User: The target is the Sll0864 protein from Synechocystis.

Target sequence: MVQLSLSQVHQDQIYRHGERCYPEECCGLLLGKILIGENGHRHWQVVEVQPTENCWGDVEEFQQNNHQGNKLHYFAIDPKVLLSAQKDCRQKGLSIIGIFHSHPHGQPIPSEFDRAIAWPEYIYLIASGENGRFNTSRSWYLNEAGNFMEVDSTLLL

Starting nanobody: EVQLVESGGGVVQPGGSLRLSCAASGFDFSLSAMYWYRQAAGIERELIAYINLLGKTYYVDSVKGRFTISRDNSENTMYLQMNSLRAEDTGLYYCARGRFGFGGPGSNLDFIAHWGQGTLVTVSS

Predicted structure:
């Protein structure tokens, strides 16, 4: 059994950031703890949401001869932001436990790109909306076979 | 200009050990996900192991417990320590740089930015 918990404040932060980036994909980090129960039950507990800039095509290490997508359909998080967040998490007793991003024009279902860059231990929360408003999200993790499995989320107060 | 130079390959008997190195230049190594791939004769390149910019590692089941990937960001070098080698480990071993610093556990070669030339490992009695 796997589950994700986050607060209404966290969800609002994600949706607001998605709305600010519309029509481009937004992205950001989920910081918190991964708790493993006696039966191997895994629980991703979000403590902090860190919105980030979508740097697709902007950072030098991602600039390639086949610079073909755009921020309407792709996202990237600056590696320096990832490293800084890892340091901050250590000081707070937290970890980077997941990534969120948005599909402004599609369903909250992982793409092939999402699968190709995913880590098995992370939660992937995908927000979706209509007409620039975000009100739906679904969360996913990558199983050992490389396929996304949906995670039930619990909204905490 | 990006360069990835593998070394440390050679001939070894079953049960032996080798340590491969990949010297990198022309990019910010500390911000990159780095990979080891293997290619046996007549087979497609296969993922062996990788290490992302945060230091998290992944190993395919066939090498887990026998191989260890590591990186030294001060020397811009990635390593693969190979222990308990078997005949089926014979092949050309490639160092690779991912397009994305976070990297991914998938084997989608479209997300590899640069390849080394490879170093040959032969395990024979």
């Amino acid at each position: 059994m796997v589950q994700l918990s986050l607060s209404q404040v966290h969800q609002d932060q994600i949706y607001r950031h998605g709305e600010r980036c519309y029509p481009e994909e937004c992205c950001g980090l989920l910081l918190g703890k991964i708790l493993i129960g006696e039966n191997g039950h895994r629980h991703w507990q979000v403590v902090e949401v860190q919105p980030t800039e979508n740097c697709w095509g902007d950072v030098e290490e991602f600039q390639q001869n086949n610079h073909q997508g755009n921020k309407l359909h792709y996202f990237a998080i600056d590696p320096k932001v990832l490293l800084s967040a890892q340091k901050d998490c250590r000081q707070k007793g937290l970890s980077i436990i997941g990534i969120f991003h948005s599909h402004p024009h599609g369903q909250p279902i992982p793409s092939e790109f999402d699968r190709a860059i995913a880590w098995p231990e992370y939660i992937y929360l995908i927000a979706s909306g209509e007409n620039g408003r975000f009100n739906t999200s679904r969360s996913w993790y990558l199983n050992e076979a490389g396929n996304f499995m949906e995670v039930d989320s619990t909204l905490l107060l | 200009e990006v360069q990835l130079v593998e070394s440390g390959g050679g001939v070894v008997q079953p049960g032996g050990s080798l340590r491969l190195s990949c010297a990198a230049s022309g990019f910010d190594f500390s911000l990159s996900a780095m990979y080891w791939y293997r290619q046996a004769a007549g087979i497609e390149r296969e993922l062996i192991a990788y290490i992302n910019l945060l230091g998290k590692t992944y190993y395919v089941d066939s090498v887990k417990g026998r191989f260890t990937i590591s990186r030294d960001n001060s020397e811009n070098t990635m390593y693969l320590q190979m222990n308990s080698l078997r005949a089926e480990d014979t092949g050309l071993y490639y160092c690779a740089r991912g397009r994305f610093g976070f990297g991914g556990p998938g084997s989608n070669l479209d997300f590899i930015a640069h390849w080394g030339q490879g170093t040959l490992v032969t395990v024979s009695s």

Reply: All structures and binding outcomes here are computed predictions, not laboratory measurements.

User: Numbering each chain sequentially, does F100V in the binder's CDR3 make it less sticky toward the target?

Reply: No, it is predicted to be about equally sticky. Neither design has a reliable pose, so there are no contacts to compare. The start remains the incumbent.

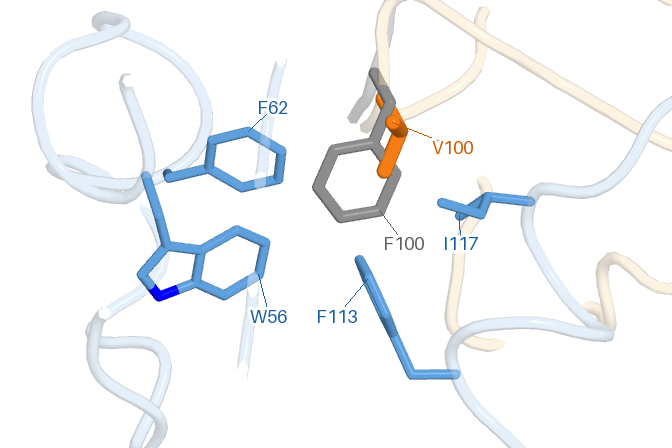
F100V is shown with target W56, F62, F113 and I117, with the old side chain gray, the new one orange and target residues blue. The close-ups each come from a single predicted structure, whose polar contacts are dashed; the text counts only contacts that most of the models share.

User: Suppose someone swaps in K56E, in CDR2. Is that an upgrade for binding?

Reply: Yes, a large predicted upgrade. The binder now takes a defined pose, with its E56 lying against target W119 and Y122 and hydrogen bonding to Y122. Glutamate can accept a hydrogen bond from a tyrosine hydroxyl, as lysine cannot, which may help fix the orientation. This variant becomes the incumbent.

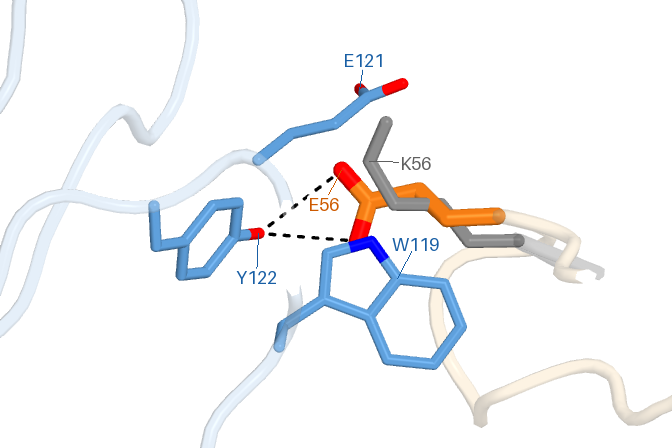
K56E is shown with target W119, E121 and Y122.

User: Does a variant with L54Y in CDR2 and F100T in CDR3 outperform the incumbent?

Reply: No, it is predicted to underperform badly, with no dependable pose. In the incumbent, binder L54 rests against target helix residues L82, L83 and Q86, with a backbone hydrogen bond to Q86, while binder F100 meets target W56, F62, F113 and I117. Tyrosine may crowd the helix, or threonine may cover too little hydrophobic surface, but the effects cannot be separated.

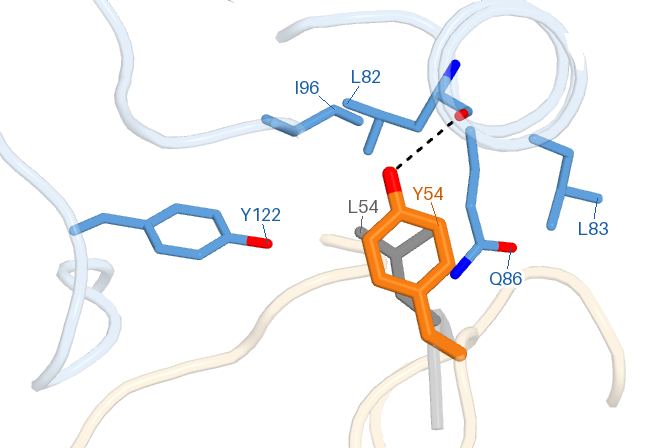
L54Y is shown with target L82, L83, Q86, I96 and Y122.

User: With L54Y and F100M instead, does the binder become less sticky?

Reply: Yes, far less sticky in the prediction, and again the pose is uncertain. Methionine is a closer hydrophobic substitute for phenylalanine, yet the pair still fails. That casts suspicion on the shared L54Y without isolating it.

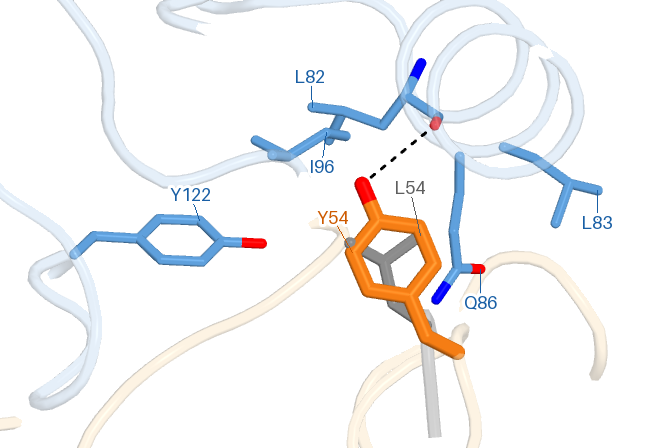
L54Y is shown with target L82, L83, Q86, I96 and Y122.

User: Would R99F in CDR3 be an upgrade?

Reply: No, it is modelled as a wash. Binder R99 only grazes target E61 and Q64, whereas phenylalanine settles against E61, F62 and N65. Binder Y58 also gains contact with target W119. The added packing brings no clear benefit, so R99 stays.

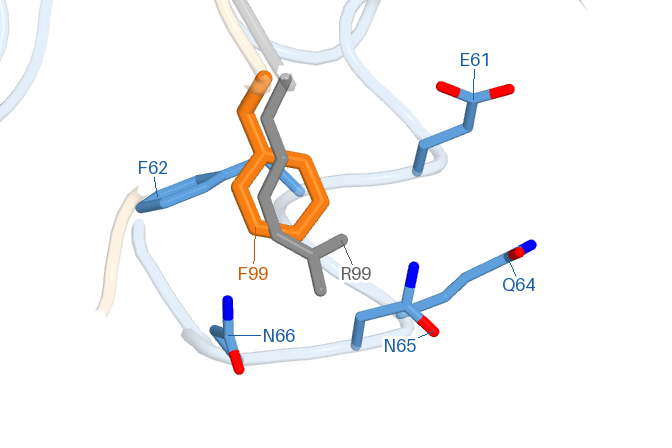
R99F is shown with target E61, F62, Q64, N65 and N66.

User: Does G104A in CDR3 outperform the incumbent?

Reply: No, they are predicted to perform alike. The residue's backbone hydrogen bond moves from the backbone of target A116 to that of A118. Binder L31 and P105 lose contact with target K80 and L142, respectively, and binder S107 loses its hydrogen bond to target A116. These contacts appear to be dispensable here, and the incumbent stands.

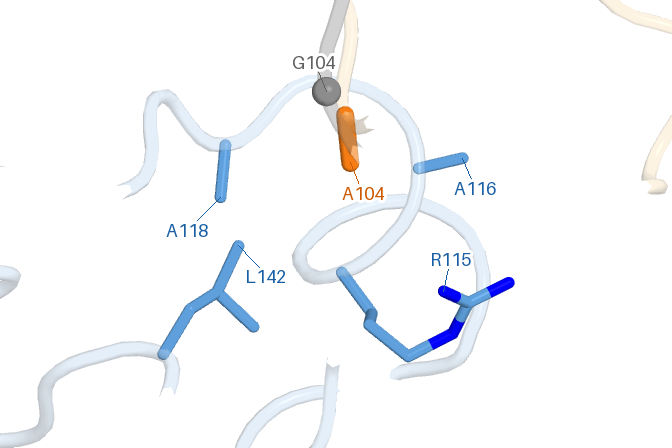
G104A is shown with target R115, A116, A118 and L142.

User: With G106R, also in CDR3, does the binder become less sticky?

Reply: No, its computed stickiness is about the same. Glycine skims target R115 and A116, while arginine reaches G146, and binder P105 trades target L142 for W119. There seems to be room for a long side chain but little reward, so G106 stays.

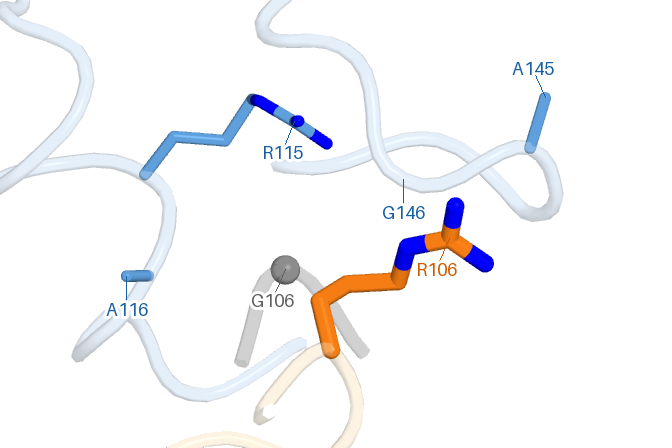
G106R is shown with target R115, A116, A145 and G146.

User: Suppose someone swaps in Y58K, in CDR2. Is that an upgrade?

Reply: Yes, a predicted upgrade. Tyrosine leans on target P120, while lysine lies along W119 and P120 and forms a salt bridge with E121. Its hydrocarbon stem and positive tip probably suit a loop that presents rings beside an acid. The incumbent now carries K56E and Y58K.

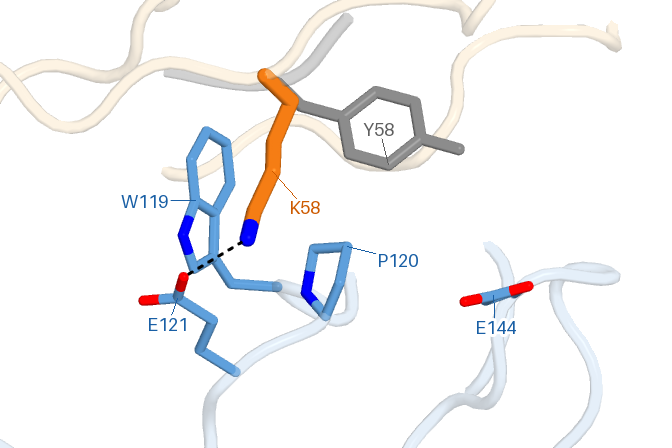
Y58K is shown with target W119, P120, E121 and E144.

User: Does N52V in CDR2 outperform this incumbent?

Reply: No, it is predicted to fall far behind. Binder N52 sits against target W119, and with valine no trustworthy pose emerges. Asparagine's flat polar amide may fit beside the ring, or support the loop, in a way that branched valine cannot.

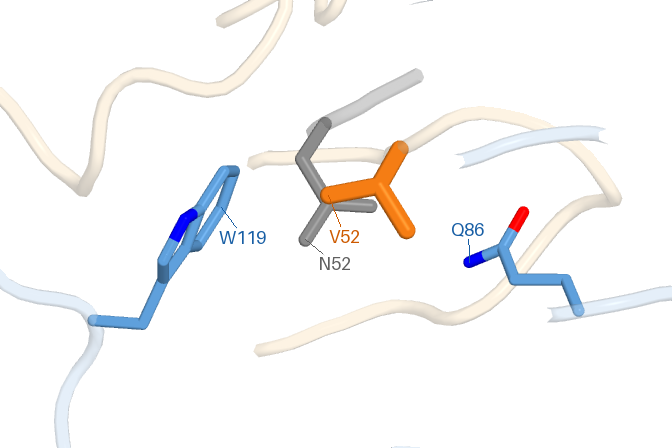
N52V is shown with target Q86 and W119.

User: Does G104T in CDR3 make the binder less sticky?

Reply: No, it is expected to be about as sticky. Glycine only brushes target A116 and A118 in this incumbent. The threonine residue hydrogen bonds with their backbones and with target R115. Binder N108 also gains a hydrogen bond to target E112, and binder F111 meets target F113. The new bonds may merely repay the cost of displacing water, and the edit is not kept.

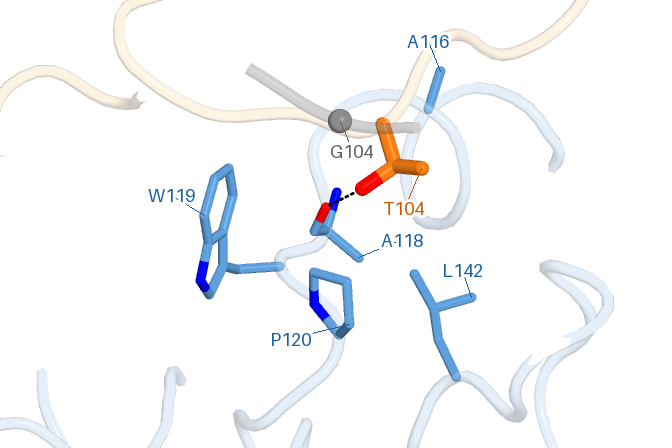
G104T is shown with target A116, A118, W119, P120 and L142.

User: Would E56F in CDR2 be an upgrade?

Reply: No, a large predicted downgrade, leaving no settled pose. A ring might seem a natural partner for target W119 and Y122, but phenylalanine cannot reproduce glutamate's hydrogen bond to Y122, a plausible reason for the loss.

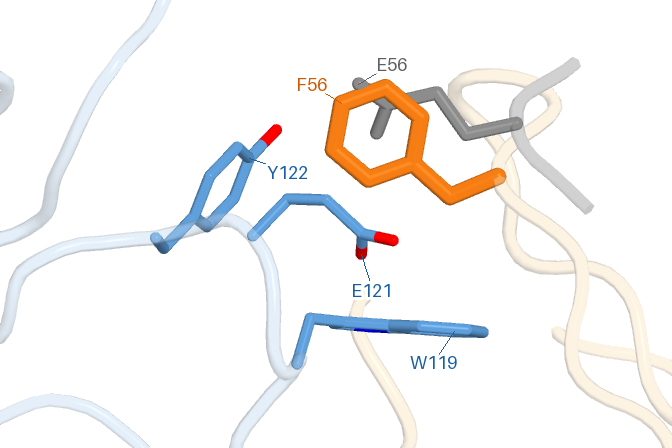
E56F is shown with target W119, E121 and Y122.

User: Does L54V in CDR2 outperform the incumbent?

Reply: No, it underperforms in the prediction. Valine keeps the packing and backbone hydrogen bond with target Q86 but no longer reaches L82 or L83. Binder E56, F102 and F111 gain interactions with target W119, I96 and F113, respectively, without making up the difference. Leucine's extra reach appears to matter.

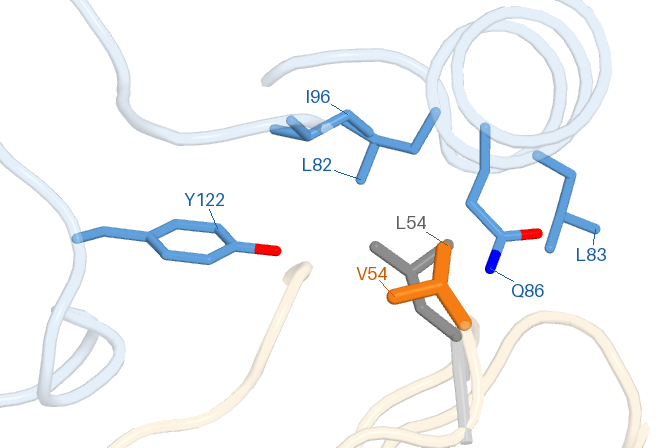
L54V is shown with target L82, L83, Q86, I96 and Y122.

User: With E56K, restoring the starting residue, does the binder become less sticky?

Reply: Yes, it is predicted to be far less sticky, and its placement becomes uncertain. Binder K58 apparently cannot hold the pose without glutamate's packing on target W119 and Y122 and its hydrogen bond to Y122.

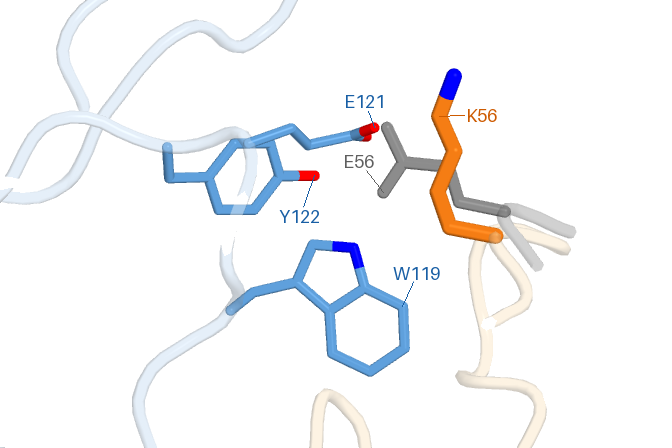
E56K is shown with target W119, E121 and Y122.

User: Suppose someone swaps in S32Y in CDR1 and F102L in CDR3. Is that an upgrade?

Reply: Yes, the pair is a predicted upgrade. Binder S32 has no consistent target contact, and tyrosine just brushes target E61. Binder F102 contacts target L82, I99, W119 and Y122, while leucine keeps only Y122. Nearby, binder R99 gains target I117, and binder F100 exchanges target F113 and I117 for E61 and P79. CDR3 may seat more comfortably, but the contacts do not clearly explain the gain, and neither edit can be credited alone. Both join the incumbent.

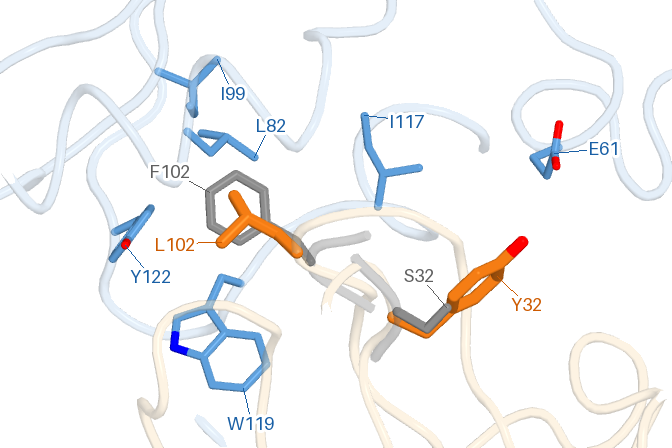
F102L and S32Y are shown with target E61, L82, I99, I117, W119 and Y122.

User: Does E56W in CDR2 outperform this incumbent?

Reply: No, its computed binding is far worse. Tryptophan covers target I96, W119 and Y122, and binder L102 gains target I99, but the hydrogen bond to Y122 disappears. Binder K58 also loses its salt bridge to target E121, and binder R99 leaves target I117. Extra bulk seems a poor substitute for those polar interactions.

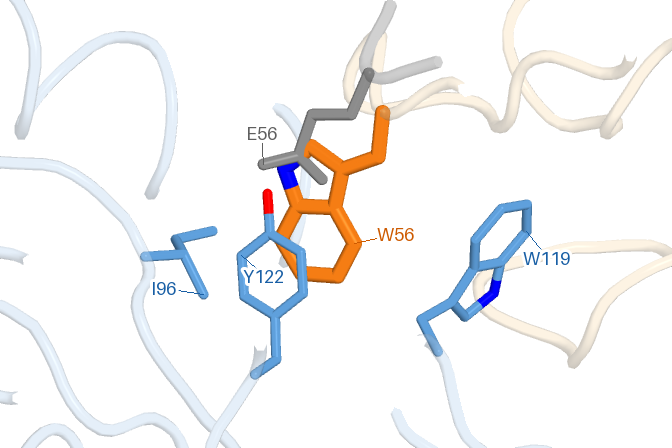
E56W is shown with target I96, W119 and Y122.

User: Does G101I in CDR3 make the binder less sticky?

Reply: Yes, far less sticky as modelled. Glycine hardly reaches target P79, while isoleucine presses against F62, P79 and L82, and binder Y32 gains a hydrogen bond to target E61. However, binder L53 loses target L82, binder R99 loses target I117, and the salt bridge from binder K64 to target E144 breaks. The added side chain may displace its neighbours or restrict a bend that glycine allows.

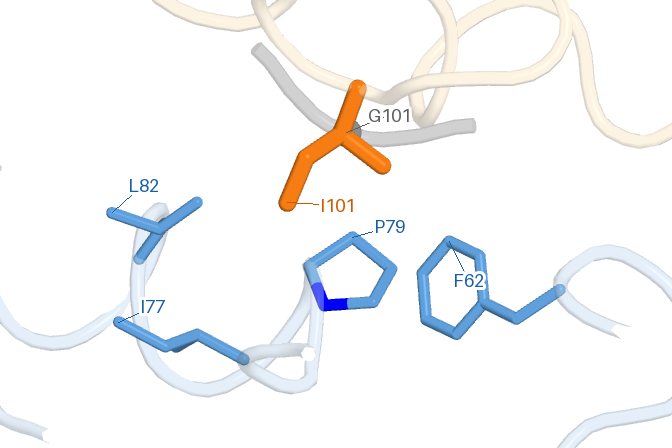
G101I is shown with target F62, I77, P79 and L82.

User: Would N52V be an upgrade now that the binder carries S32Y and F102L?

Reply: No, it is again a large predicted downgrade. This time there is a pose, with valine touching target W119 as asparagine does. But binder E56 loses its packing on W119 and its hydrogen bond to target Y122, and binder L53 leaves target L82. New contacts, including a salt bridge from binder R97 to target E61, do not compensate. This suggests that N52 helps position the rest of CDR2.

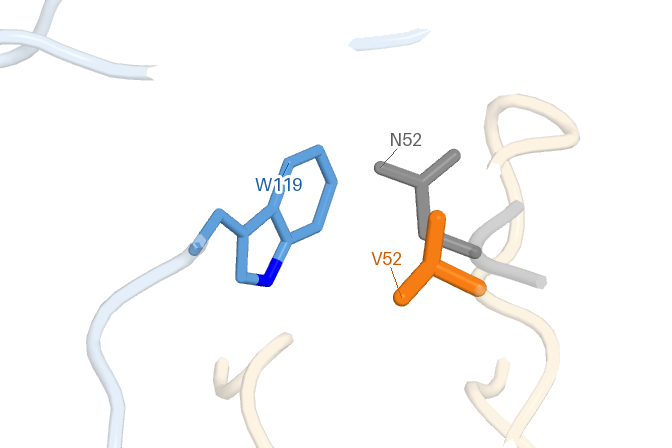
N52V is shown with target W119.

User: Does E56V outperform the incumbent?

Reply: No, it is predicted to underperform by a wide margin. Valine still touches target W119 and Y122 but lacks the hydrogen bond to Y122. The pose shifts, and although binder R99 gains target F62, binder K58 and K64 lose their salt bridges to target E121 and E144. Packing alone again seems insufficient at this position.

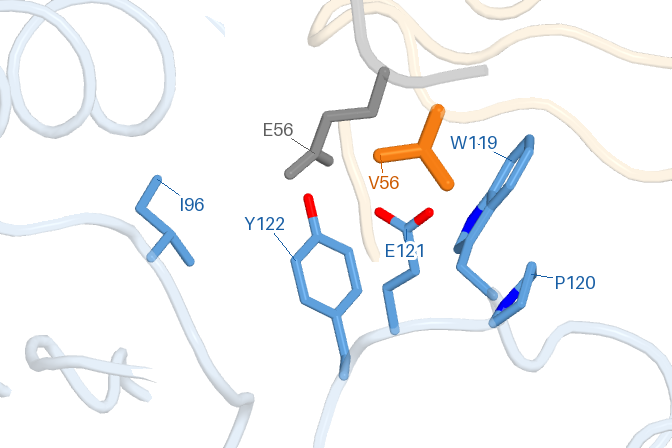
E56V is shown with target I96, W119, P120, E121 and Y122.

User: Which design is best overall, and what does this target want from a binder?

Reply: The best carries S32Y, K56E, Y58K and F102L. It has a confidently modelled interface and is predicted to bind far better than the start.

Final sequence: EVQLVESGGGVVQPGGSLRLSCAASGFDFSLYAMYWYRQAAGIERELIAYINLLGETKYVDSVKGRFTISRDNSENTMYLQMNSLRAEDTGLYYCARGRFGLGGPGSNLDFIAHWGQGTLVTVSS

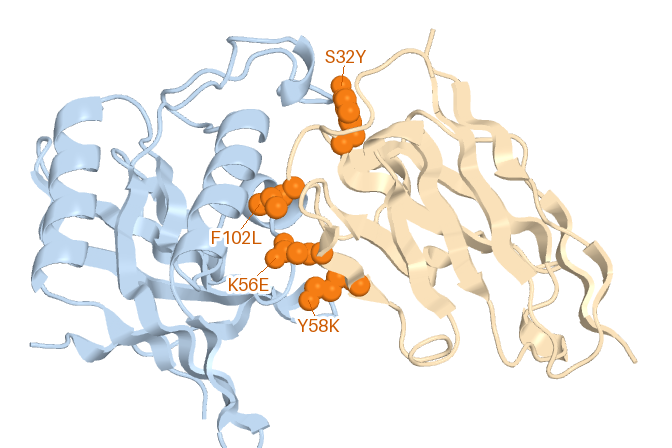
The final complex is shown with the target pale blue, the binder pale orange and the side chains that differ from the start as orange spheres.

The predictions favor a CDR2 closely matched to the target loop from W119 to Y122. Binder position 56 wants glutamate, probably because it combines packing with a hydrogen bond to target Y122. Position 58 prefers lysine to tyrosine, reaching target E121, and position 52 prefers asparagine to valine beside target W119. Against the target helix bearing L82, L83 and Q86, binder position 54 favors leucine's hydrophobic reach, with L53 packing alongside.

In CDR3, the favored design keeps glycine at 101, sets F100 against target E61, F62 and P79, and places L102 on target Y122, though L102 is supported only together with Y32. The edits tried at binder positions 99, 104 and 106 change little, even when they add contacts.

The predictions argue against lysine, valine or the aromatics phenylalanine and tryptophan at binder position 56, valine at 52 or 54, isoleucine at 101, and L54Y paired with F100T or F100M. Above all, they disfavor extra packing that comes at the cost of CDR2's hydrogen bond to target Y122 and its salt bridge to target E121.